User: Which surface of the target does this nanobody cover? The target is a YceI-like family protein from Croceibacter.

Target sequence: MYDLDTDESLLNWKSDYVFKIAGHHGFVKFNDGKLITINGNITGGHFTIDMTTIENVDGGYNEGLVSHLKNEDFFDIYKYPTAYIEFTNVVYNKSINEHLIDAMLTIKDVSKPVKFTAKADGTDNTMTARFKIDRSRWQINYNHDLKDSTISEAVEFNVYLKFK

Starting nanobody: DVQLQESGGGLVQAGGSLRLSCAASGSISSLNIVGWWRQAPGKEREFVARILRNGKILLADSVKGRFTISIDSAENTLALQMNRLKPEDTAVYYCFAFRGRSYWGQGTQVTVSS

Structure prediction before any mutation:
């Protein structure tokens, strides 16, 4: 069992506009996390995400965008300050050195299953993953601009986990 | 479902102390996160302190050295000991828990006078 190094770990998020216009990206930090191992094999994990740390980084800090991300338009972090992911199944594919992970992802107190692949590095004690979600599954339905600048429902995550 | 009930709020002079308590309907030790948030008039609710299930404690910078958070396993309560209180600590203090979803108490008023 490995404890997450929250200072060295980061969850990067990215969302684009529907009509192939570059959107927004940023990061969020973890509260805590554990990777569960049996005989050196990854069998589980659980991670809590500190939604109050969400930031945009697309060419500079955008206070207006961050305000929308934090309020009821998006994440409503004042009611739901914690997101959570718990692995429900882990299958290791030795031929490509990847883990197929089934998990439950909780955002805004809404829990939905997700599936993704991750690479673990036992020498560096790291794990990385990249996956997309449909934010509408978590009732994140912000589309304040009804013209052509609609934000895509797909949110891409790039996850870097360092363990102690 | 977890139900949370705060107590111990009140009026106190600057430099004084208060101890807040939060009773939970289920076992506190089974919760992933337990903690305290506060909301001053005209401001958004803000983080004060939390204990993770593994016992790791996190405190907001504004309260480090003055506030202590703890669990009383025998009473199944979460406590916030607040020392050297300042007028800027005046707020409604909410007990918070997370286990699969967020749980909030009703809040207890803390008022610190000069």
């Amino acid at each position: 069992m490995y404890d997450l190094d929250t200072d060295e770990s980061l969850l990067n998020w990215k969302s684009d506009y529907v009509f192939k216009i570059a959107g927004h990206h940023g990061f969020v930090k973890f509260n805590d996390g554990k990777l569960i191992t049996i005989n050196g094999n990854i069998t589980g994990g659980h991670f809590t995400i500190d939604m109050t740390t969400i930031e945009n980084v697309d060419g500079g800090y955008n206070e207006g965008l961050v305000s929308h991300l934090k309020n009821e338009d998006f994440f409503d972090i004042y009611k739901y300050p914690t997101a959570y992911i718990e692995f429900t199944n882990v299958v290791y594919n030795k031929s490509i050195n990847e883990h197929l992970i089934d998990a439950m992802l909780t955002i805004k107190d809404v829990s939905k299953p997700v599936k993704f692949t991750a690479k673990a590095d036992g020498t560096d004690n790291t794990m990385t993953a990249r996956f997309k979600i449909d934010r509408s599954r978590w009732q994140i339905n912000y589309n304040h601009d009804l013209k052509d600048s609609t934000i895509s429902e797909a949110v891409e995550f790039n996850v870097y986990l360092k363990f102690k | 479902d977890v139900q949370l009930q705060e107590s111990g709020g009140g009026l106190v002079q600057a430099g004084g102390s208060l101890r807040l308590s939060c009773a939970a309907s289920g076992s506190i030790s089974s919760l992933n996160i337990v903690g305290w948030w506060r909301q001053a008039p005209g401001k958004e609710r803000e983080f004060v302190a939390r204990i993770l299930r593994n016992g790791k404690i996190l405190l907001a910078d504004s309260v480090k050295g003055r506030f202590t958070i703890s669990i009383d396993s025998a009473e199944n309560t979460l406590a916030l000991q607040m020392n050297r209180l300042k007028p800027e600590d005046t707020a409604v203090y909410y007990c918070f828990a997370f286990r699969g979803r967020s749980y909030w108490g009703q809040g207890t008023q803390v008022t610190v006078s000069s």

Advisor: It covers a patch of strands and loops. The target's strands contribute N31, D32, T82 and Y84, while its loops supply the stretch from Y78 to P81, along with D109. The binder meets them with CDR2, CDR3 and several framework residues. Numbering runs sequentially along each chain, with no antibody scheme. All structures and binding outcomes here are computed predictions, not measurements.

User: Each design is compared with the parent sequence, the best one so far. What does L52K do to the starting nanobody?

Advisor: L52K is predicted to impair binding severely. The binder's L52, in CDR2, packs against the target's D32. A lysine might seem a natural partner for that aspartate, but the variant has no reliable docked position. The leucine's nonpolar packing may matter more than a possible charge pair.

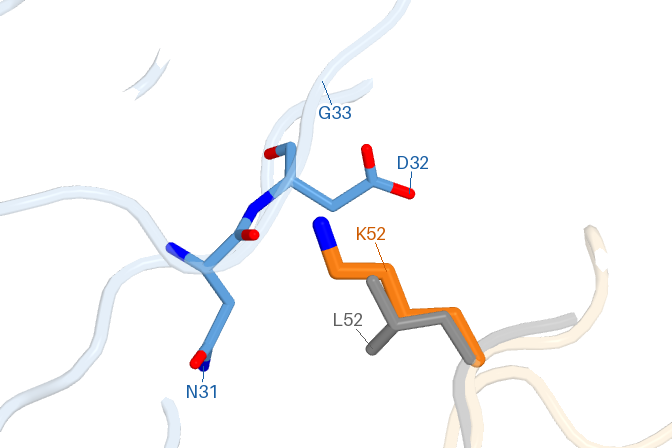
L52K overlaid on the parent's pose near target N31, D32 and G33, with the old side chain gray, the new one orange and target residues blue. These views use one predicted model apiece and draw its polar contacts as dashes; only those that persist from model to model count as bonds in the text.

User: What about K56T?

Advisor: This design is a poorer predicted binder. K56, in CDR2, lies close to the target's K164, so threonine would remove a pairing of like charges. Yet the modelled complex becomes uncertain, and the contacts do not explain why.

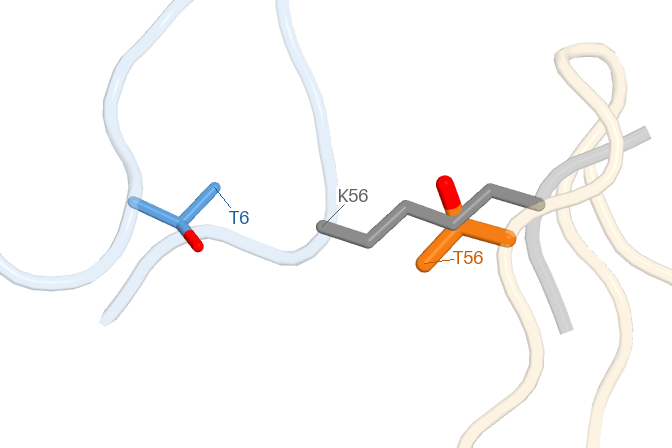
The K56T mutation, shown with target T6.

User: How does N32S fare?

Advisor: Predicted binding is essentially unchanged, and the parent sequence stays. The binder's N32, in CDR1, only grazes target Y84, and serine makes no lasting contact. The hydrogen bond from binder R50 to target N31 also disappears, at no evident cost.

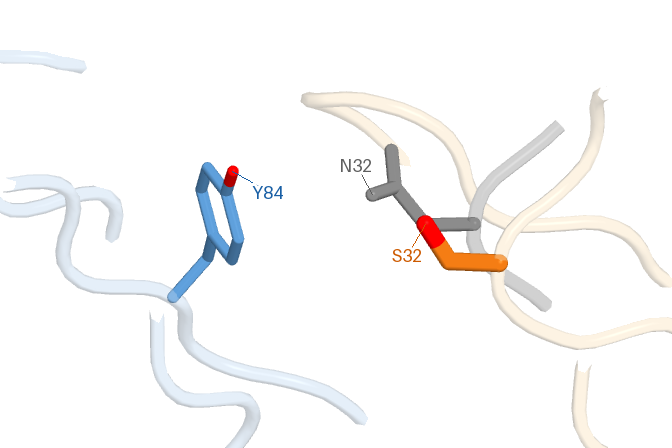
The N32S mutation beside target Y84.

User: And R50L?

Advisor: R50L is computed to be strongly unfavorable. The binder's R50, in CDR2, donates a hydrogen bond to target N31, and no convincing arrangement emerges with leucine there. Leucine has neither a side-chain donor nor a charge, which suggests that this spot needs a polar residue.

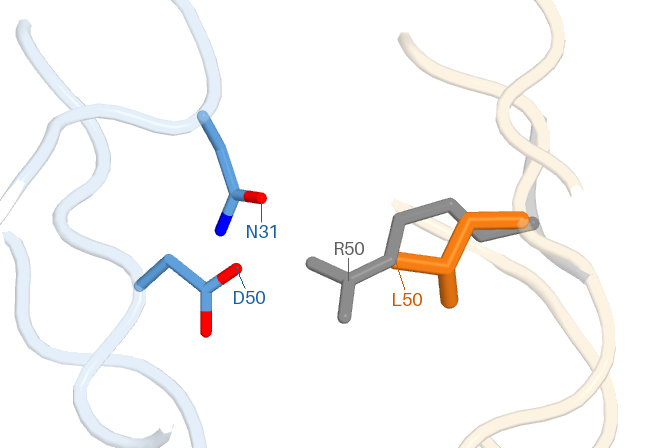
R50L superimposed on the parent's pose, with target N31 and D50.

User: What happens with L52M?

Advisor: The modelled interaction gets weaker. Leucine's packing on target D32 gives way to an uncertain placement of the binder. Methionine is nonpolar too, so hydrophobicity alone seems insufficient. Like lysine, it is long and flexible, and the site may prefer leucine's compact, branched shape.

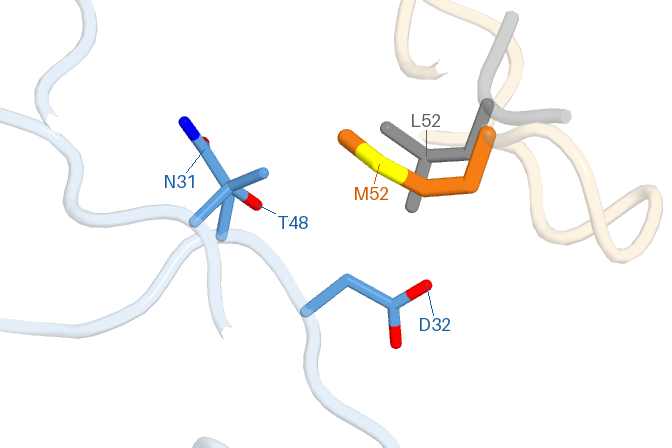
The L52M mutation near target N31, D32 and T48.

User: What is the prediction for F98I?

Advisor: It is expected to be a much weaker binder. F98, in CDR3, rests against the target's T82 and Y84, and with isoleucine the complex cannot be placed reliably. A flat aromatic ring probably covers this strand surface in a way that a smaller, branched side chain cannot.

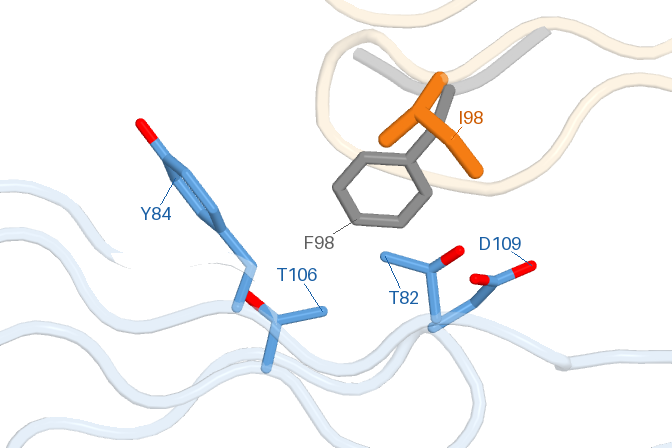
F98I laid over the parent's pose, with target T82, Y84, T106 and D109.

User: How about F98L/S102Y together?

Advisor: The pair is predicted to impair binding greatly. It removes the ring that packs on target T82 and Y84, and it replaces S102, a CDR3 residue that hydrogen-bonds to target D109 through both backbone and side chain. No dependable binding geometry results. Either the lost ring or the bulky tyrosine could be responsible, or both.

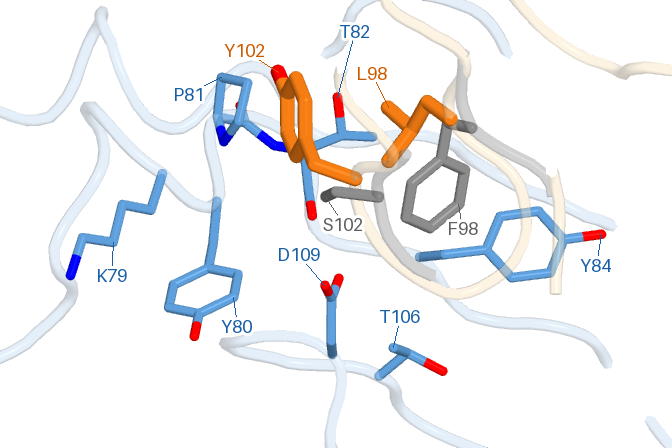
F98L/S102Y overlaid on the parent's pose, with target K79, Y80, P81, T82, Y84, T106 and D109.

User: What does F96Y do?

Advisor: F96Y is computed to be favorable, and it joins the parent sequence. F96, in CDR3, packs on target P81. Tyrosine keeps that packing and adds a hydrogen bond to target T82, so its hydroxyl appears to find a partner without sacrificing the ring's fit.

Other contacts shift too. Binder R50 gains a salt bridge with target D50, and binder R101 gains one with target D109, while binder S102 loses its side-chain hydrogen bond to D109. The predicted gain may reflect this whole adjustment.

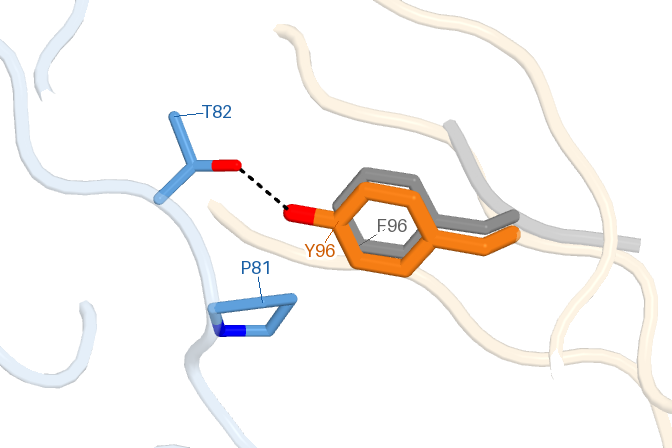
The F96Y mutation with target P81 and T82.

User: On that background, what about R101H?

Advisor: The modelled interaction becomes far weaker. R101, in CDR3, packs on target D109 and forms a salt bridge with it. Histidine still packs there and hydrogen-bonds to the backbone of D109, but the salt bridge is gone. Being shorter and mostly uncharged at neutral pH, it is probably a poor substitute opposite this aspartate.

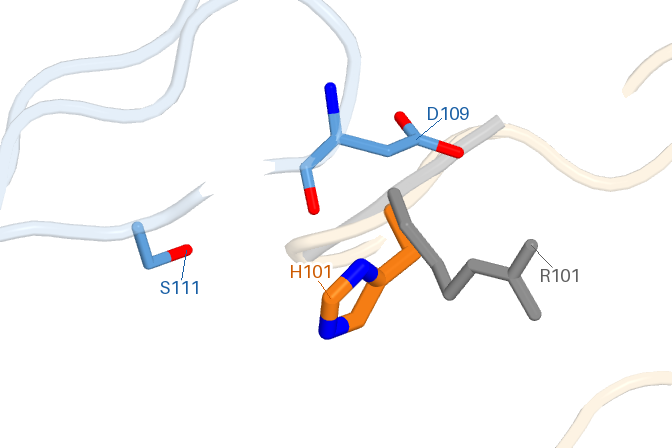
The R101H mutation near target D109 and S111.

User: And I33M?

Advisor: I33M makes a poorer predicted binder. I33, in CDR1, packs against both N31 and T82 of the target, whereas methionine keeps only N31. Binder R50 also loses its hydrogen bond to N31 and its salt bridge with target D50. Isoleucine's shape may both fill this space and support the polar contacts nearby.

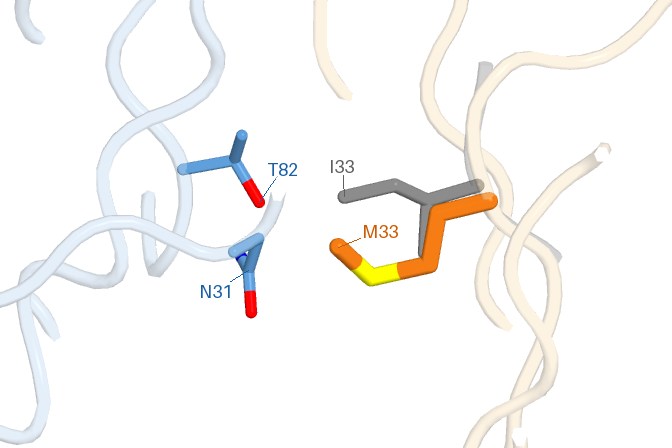
The I33M mutation with target N31 and T82.

User: How does Y96P come out?

Advisor: It is computed to be highly unfavorable. The binder's Y96 packs on target P81 and hydrogen-bonds to T82, and with proline the docking becomes unreliable. Proline lacks both the aromatic ring and the hydroxyl, and it may also distort the strand leading into CDR3.

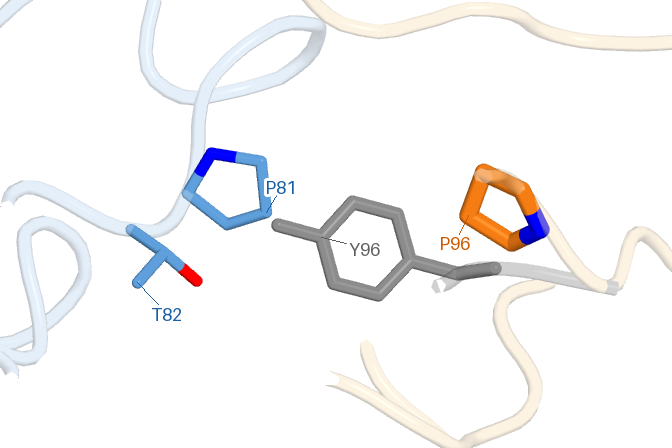
Y96P superimposed on the parent's pose, with target P81 and T82.

User: What about R50K/G100H?

Advisor: This design is a much better predicted binder, and both mutations are carried forward. At binder position 50, lysine preserves arginine's hydrogen bond to target N31 and salt bridge with target D50. In CDR3, G100 only brushes target T106 and S111, and histidine extends that light contact to Y84 and E86.

Lysine may fit its site more neatly, or histidine may fill spare room or stiffen the loop. These modest contact changes do not account for so large a predicted gain, and neither mutation can be credited alone.

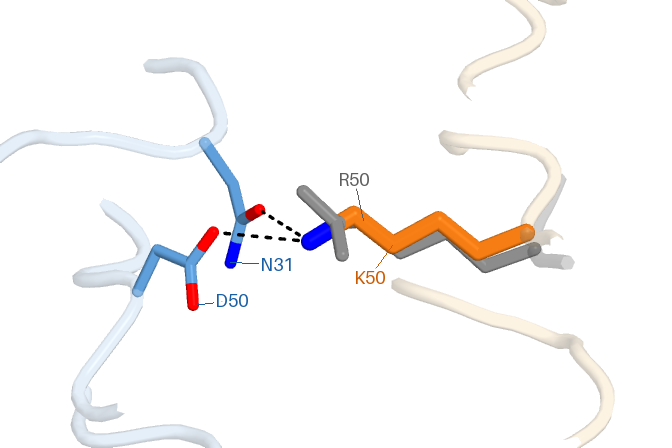
The R50K mutation of R50K/G100H, with target N31 and D50.

User: What is the effect of S102N?

Advisor: S102N is predicted to improve binding, so it enters the parent sequence. By this point the binder's S102 holds target D109 only through a backbone hydrogen bond. Asparagine keeps that, adds side-chain hydrogen bonds to D109 and to the backbone of target T82, and packs on target Y80, P81 and D109. Its amide reaches farther than serine's hydroxyl and can both donate and accept, which probably lets it link these neighboring loops.

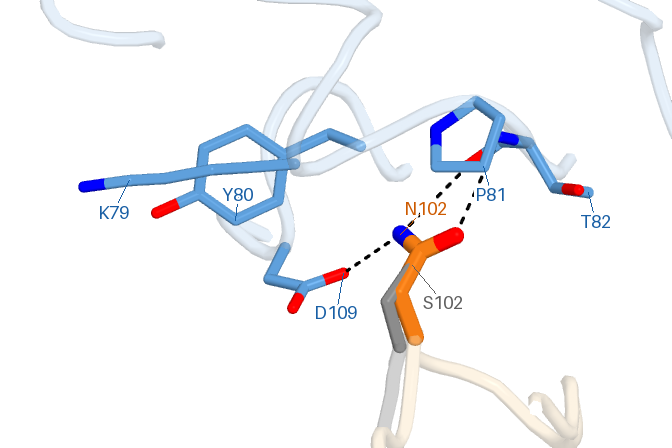
The S102N mutation among target K79, Y80, P81, T82 and D109.

User: And F98T?

Advisor: The result is expected to be a far weaker binder. Threonine still packs on target T82 and Y84 and even hydrogen-bonds to Y84, while framework W37 picks up packing on target T52. The added contacts apparently cannot replace the broad face of the phenylalanine ring, a reading that also fits F98I.

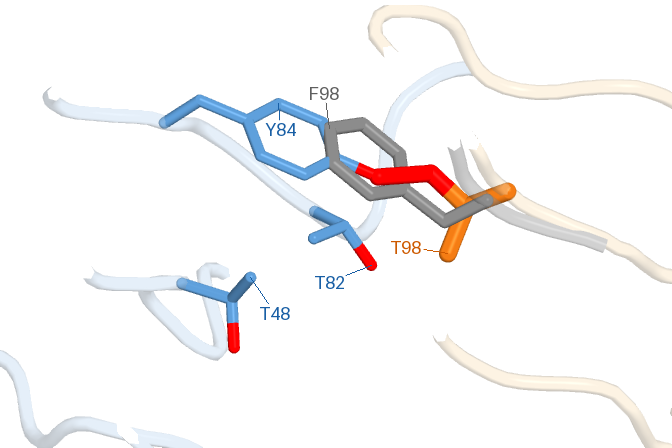
The F98T mutation with target T48, T82 and Y84.

User: What happens with Y96F/F98L?

Advisor: Together they are computed to be very unfavorable. Phenylalanine at binder position 96 keeps the packing on target P81 but gives up the hydrogen bond to T82. Leucine at 98 packs on target T48 and T82 and no longer on Y84. Both losses plausibly contribute, as earlier designs favor tyrosine at 96 and phenylalanine at 98, but their shares cannot be separated.

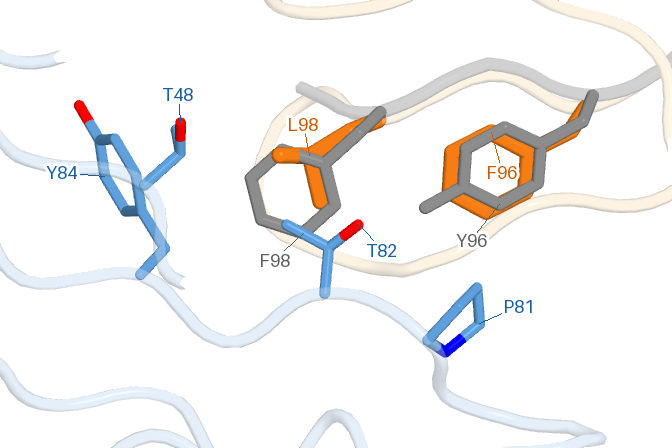
The Y96F/F98L mutations with target T48, P81, T82 and Y84.

User: How about N54Q?

Advisor: The modelled interaction stays about the same, and the mutation is not kept. N54, in CDR2, has no persistent contact with the target, and the longer glutamine just reaches target D32. Binder W37 gains packing on target T52 here as well, without a clear benefit. Position 54 seems peripheral.

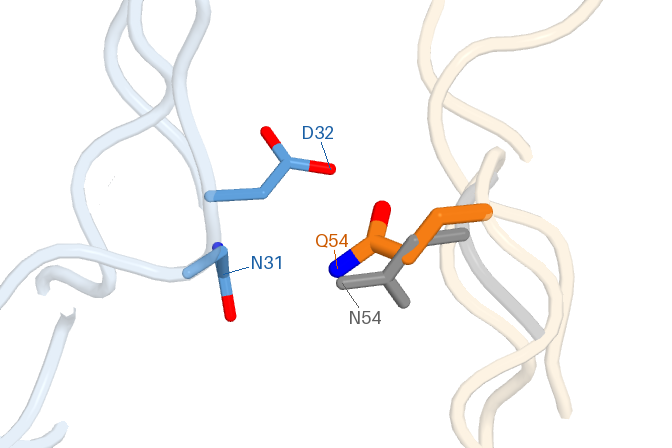
The N54Q mutation near target N31 and D32.

User: And R53K?

Advisor: R53K is computed to be neutral, leaving the parent sequence as it is. Arginine and lysine at this CDR2 position both make only glancing contact with target D32. The swap keeps the positive charge and probably has little packing to disturb.

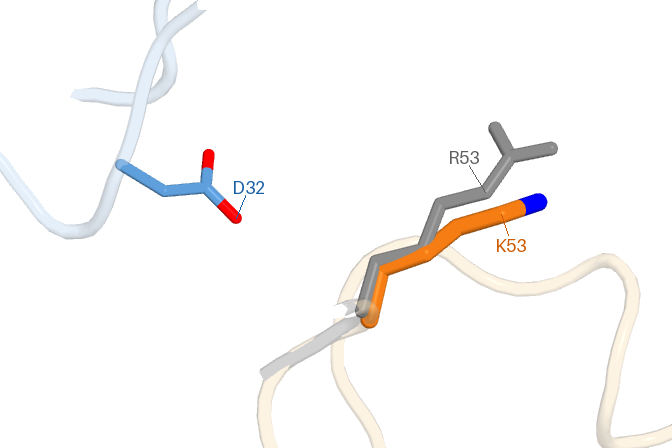
The R53K mutation beside target D32.

User: What does I33V/N102I do?

Advisor: This pair is predicted to impair binding sharply, and the model finds no trustworthy placement. Valine shortens the binder side chain that packs on target N31 and T82. Isoleucine at 102 removes the amide that hydrogen-bonds to target D109 and the T82 backbone. Either change could be costly, and this design does not distinguish them.

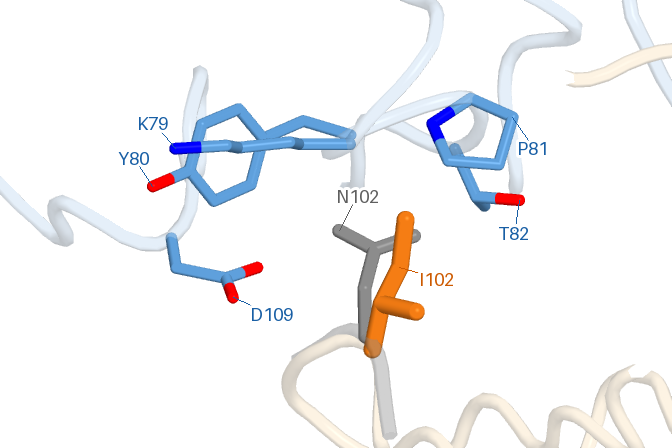
The N102I mutation of I33V/N102I, overlaid on the parent's pose with target K79, Y80, P81, T82 and D109.

User: Which design is best overall?

Advisor: The one carrying R50K/F96Y/G100H/S102N. It is expected to be a much stronger binder than the starting nanobody, and its interface is modelled with confidence.

Final sequence: DVQLQESGGGLVQAGGSLRLSCAASGSISSLNIVGWWRQAPGKEREFVAKILRNGKILLADSVKGRFTISIDSAENTLALQMNRLKPEDTAVYYCYAFRHRNYWGQGTQVTVSS

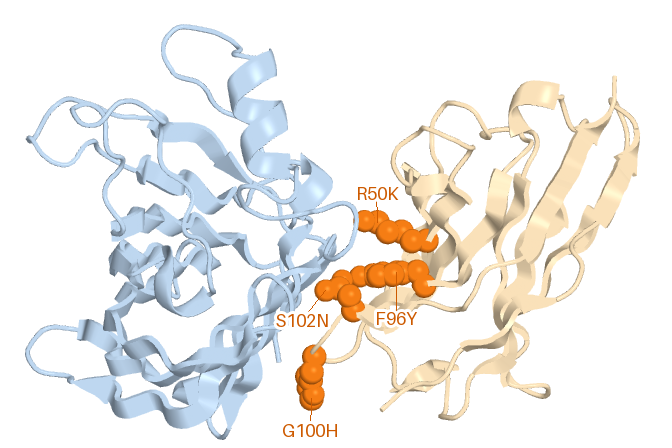
The final complex, with the target pale blue, the binder pale orange and the side chains that differ from the start as orange spheres.

User: So what does this target want from a binder?

Advisor: The predictions favor aromatic rings over the target's P81, T82 and Y84. That means tyrosine at binder position 96, with its hydroxyl reaching T82, and phenylalanine at 98. Around target D109, they favor arginine at 101 for the salt bridge and asparagine at 102 for its hydrogen bonds and close packing.

Near target N31 and D50, they favor a positively charged donor at binder position 50, with lysine there and histidine at 100 supported as a pair. Branched nonpolar residues suit binder positions 33 and 52, where isoleucine and leucine both pack on target N31 in the final model. Framework W37, E44 and W104 contact the target's Y78 to P81 loop, though no design tests them.

The predictions argue against smaller nonaromatic residues at binder position 98, proline at 96, histidine at 101, leucine at 50, threonine at 56, and long flexible replacements at 33 or 52. Conservative swaps at 32, 53 and 54 make little predicted difference. A new hydrogen bond looks worthwhile when existing packing and charge pairs survive, and a poor trade when it costs an aromatic ring or the salt bridge to D109.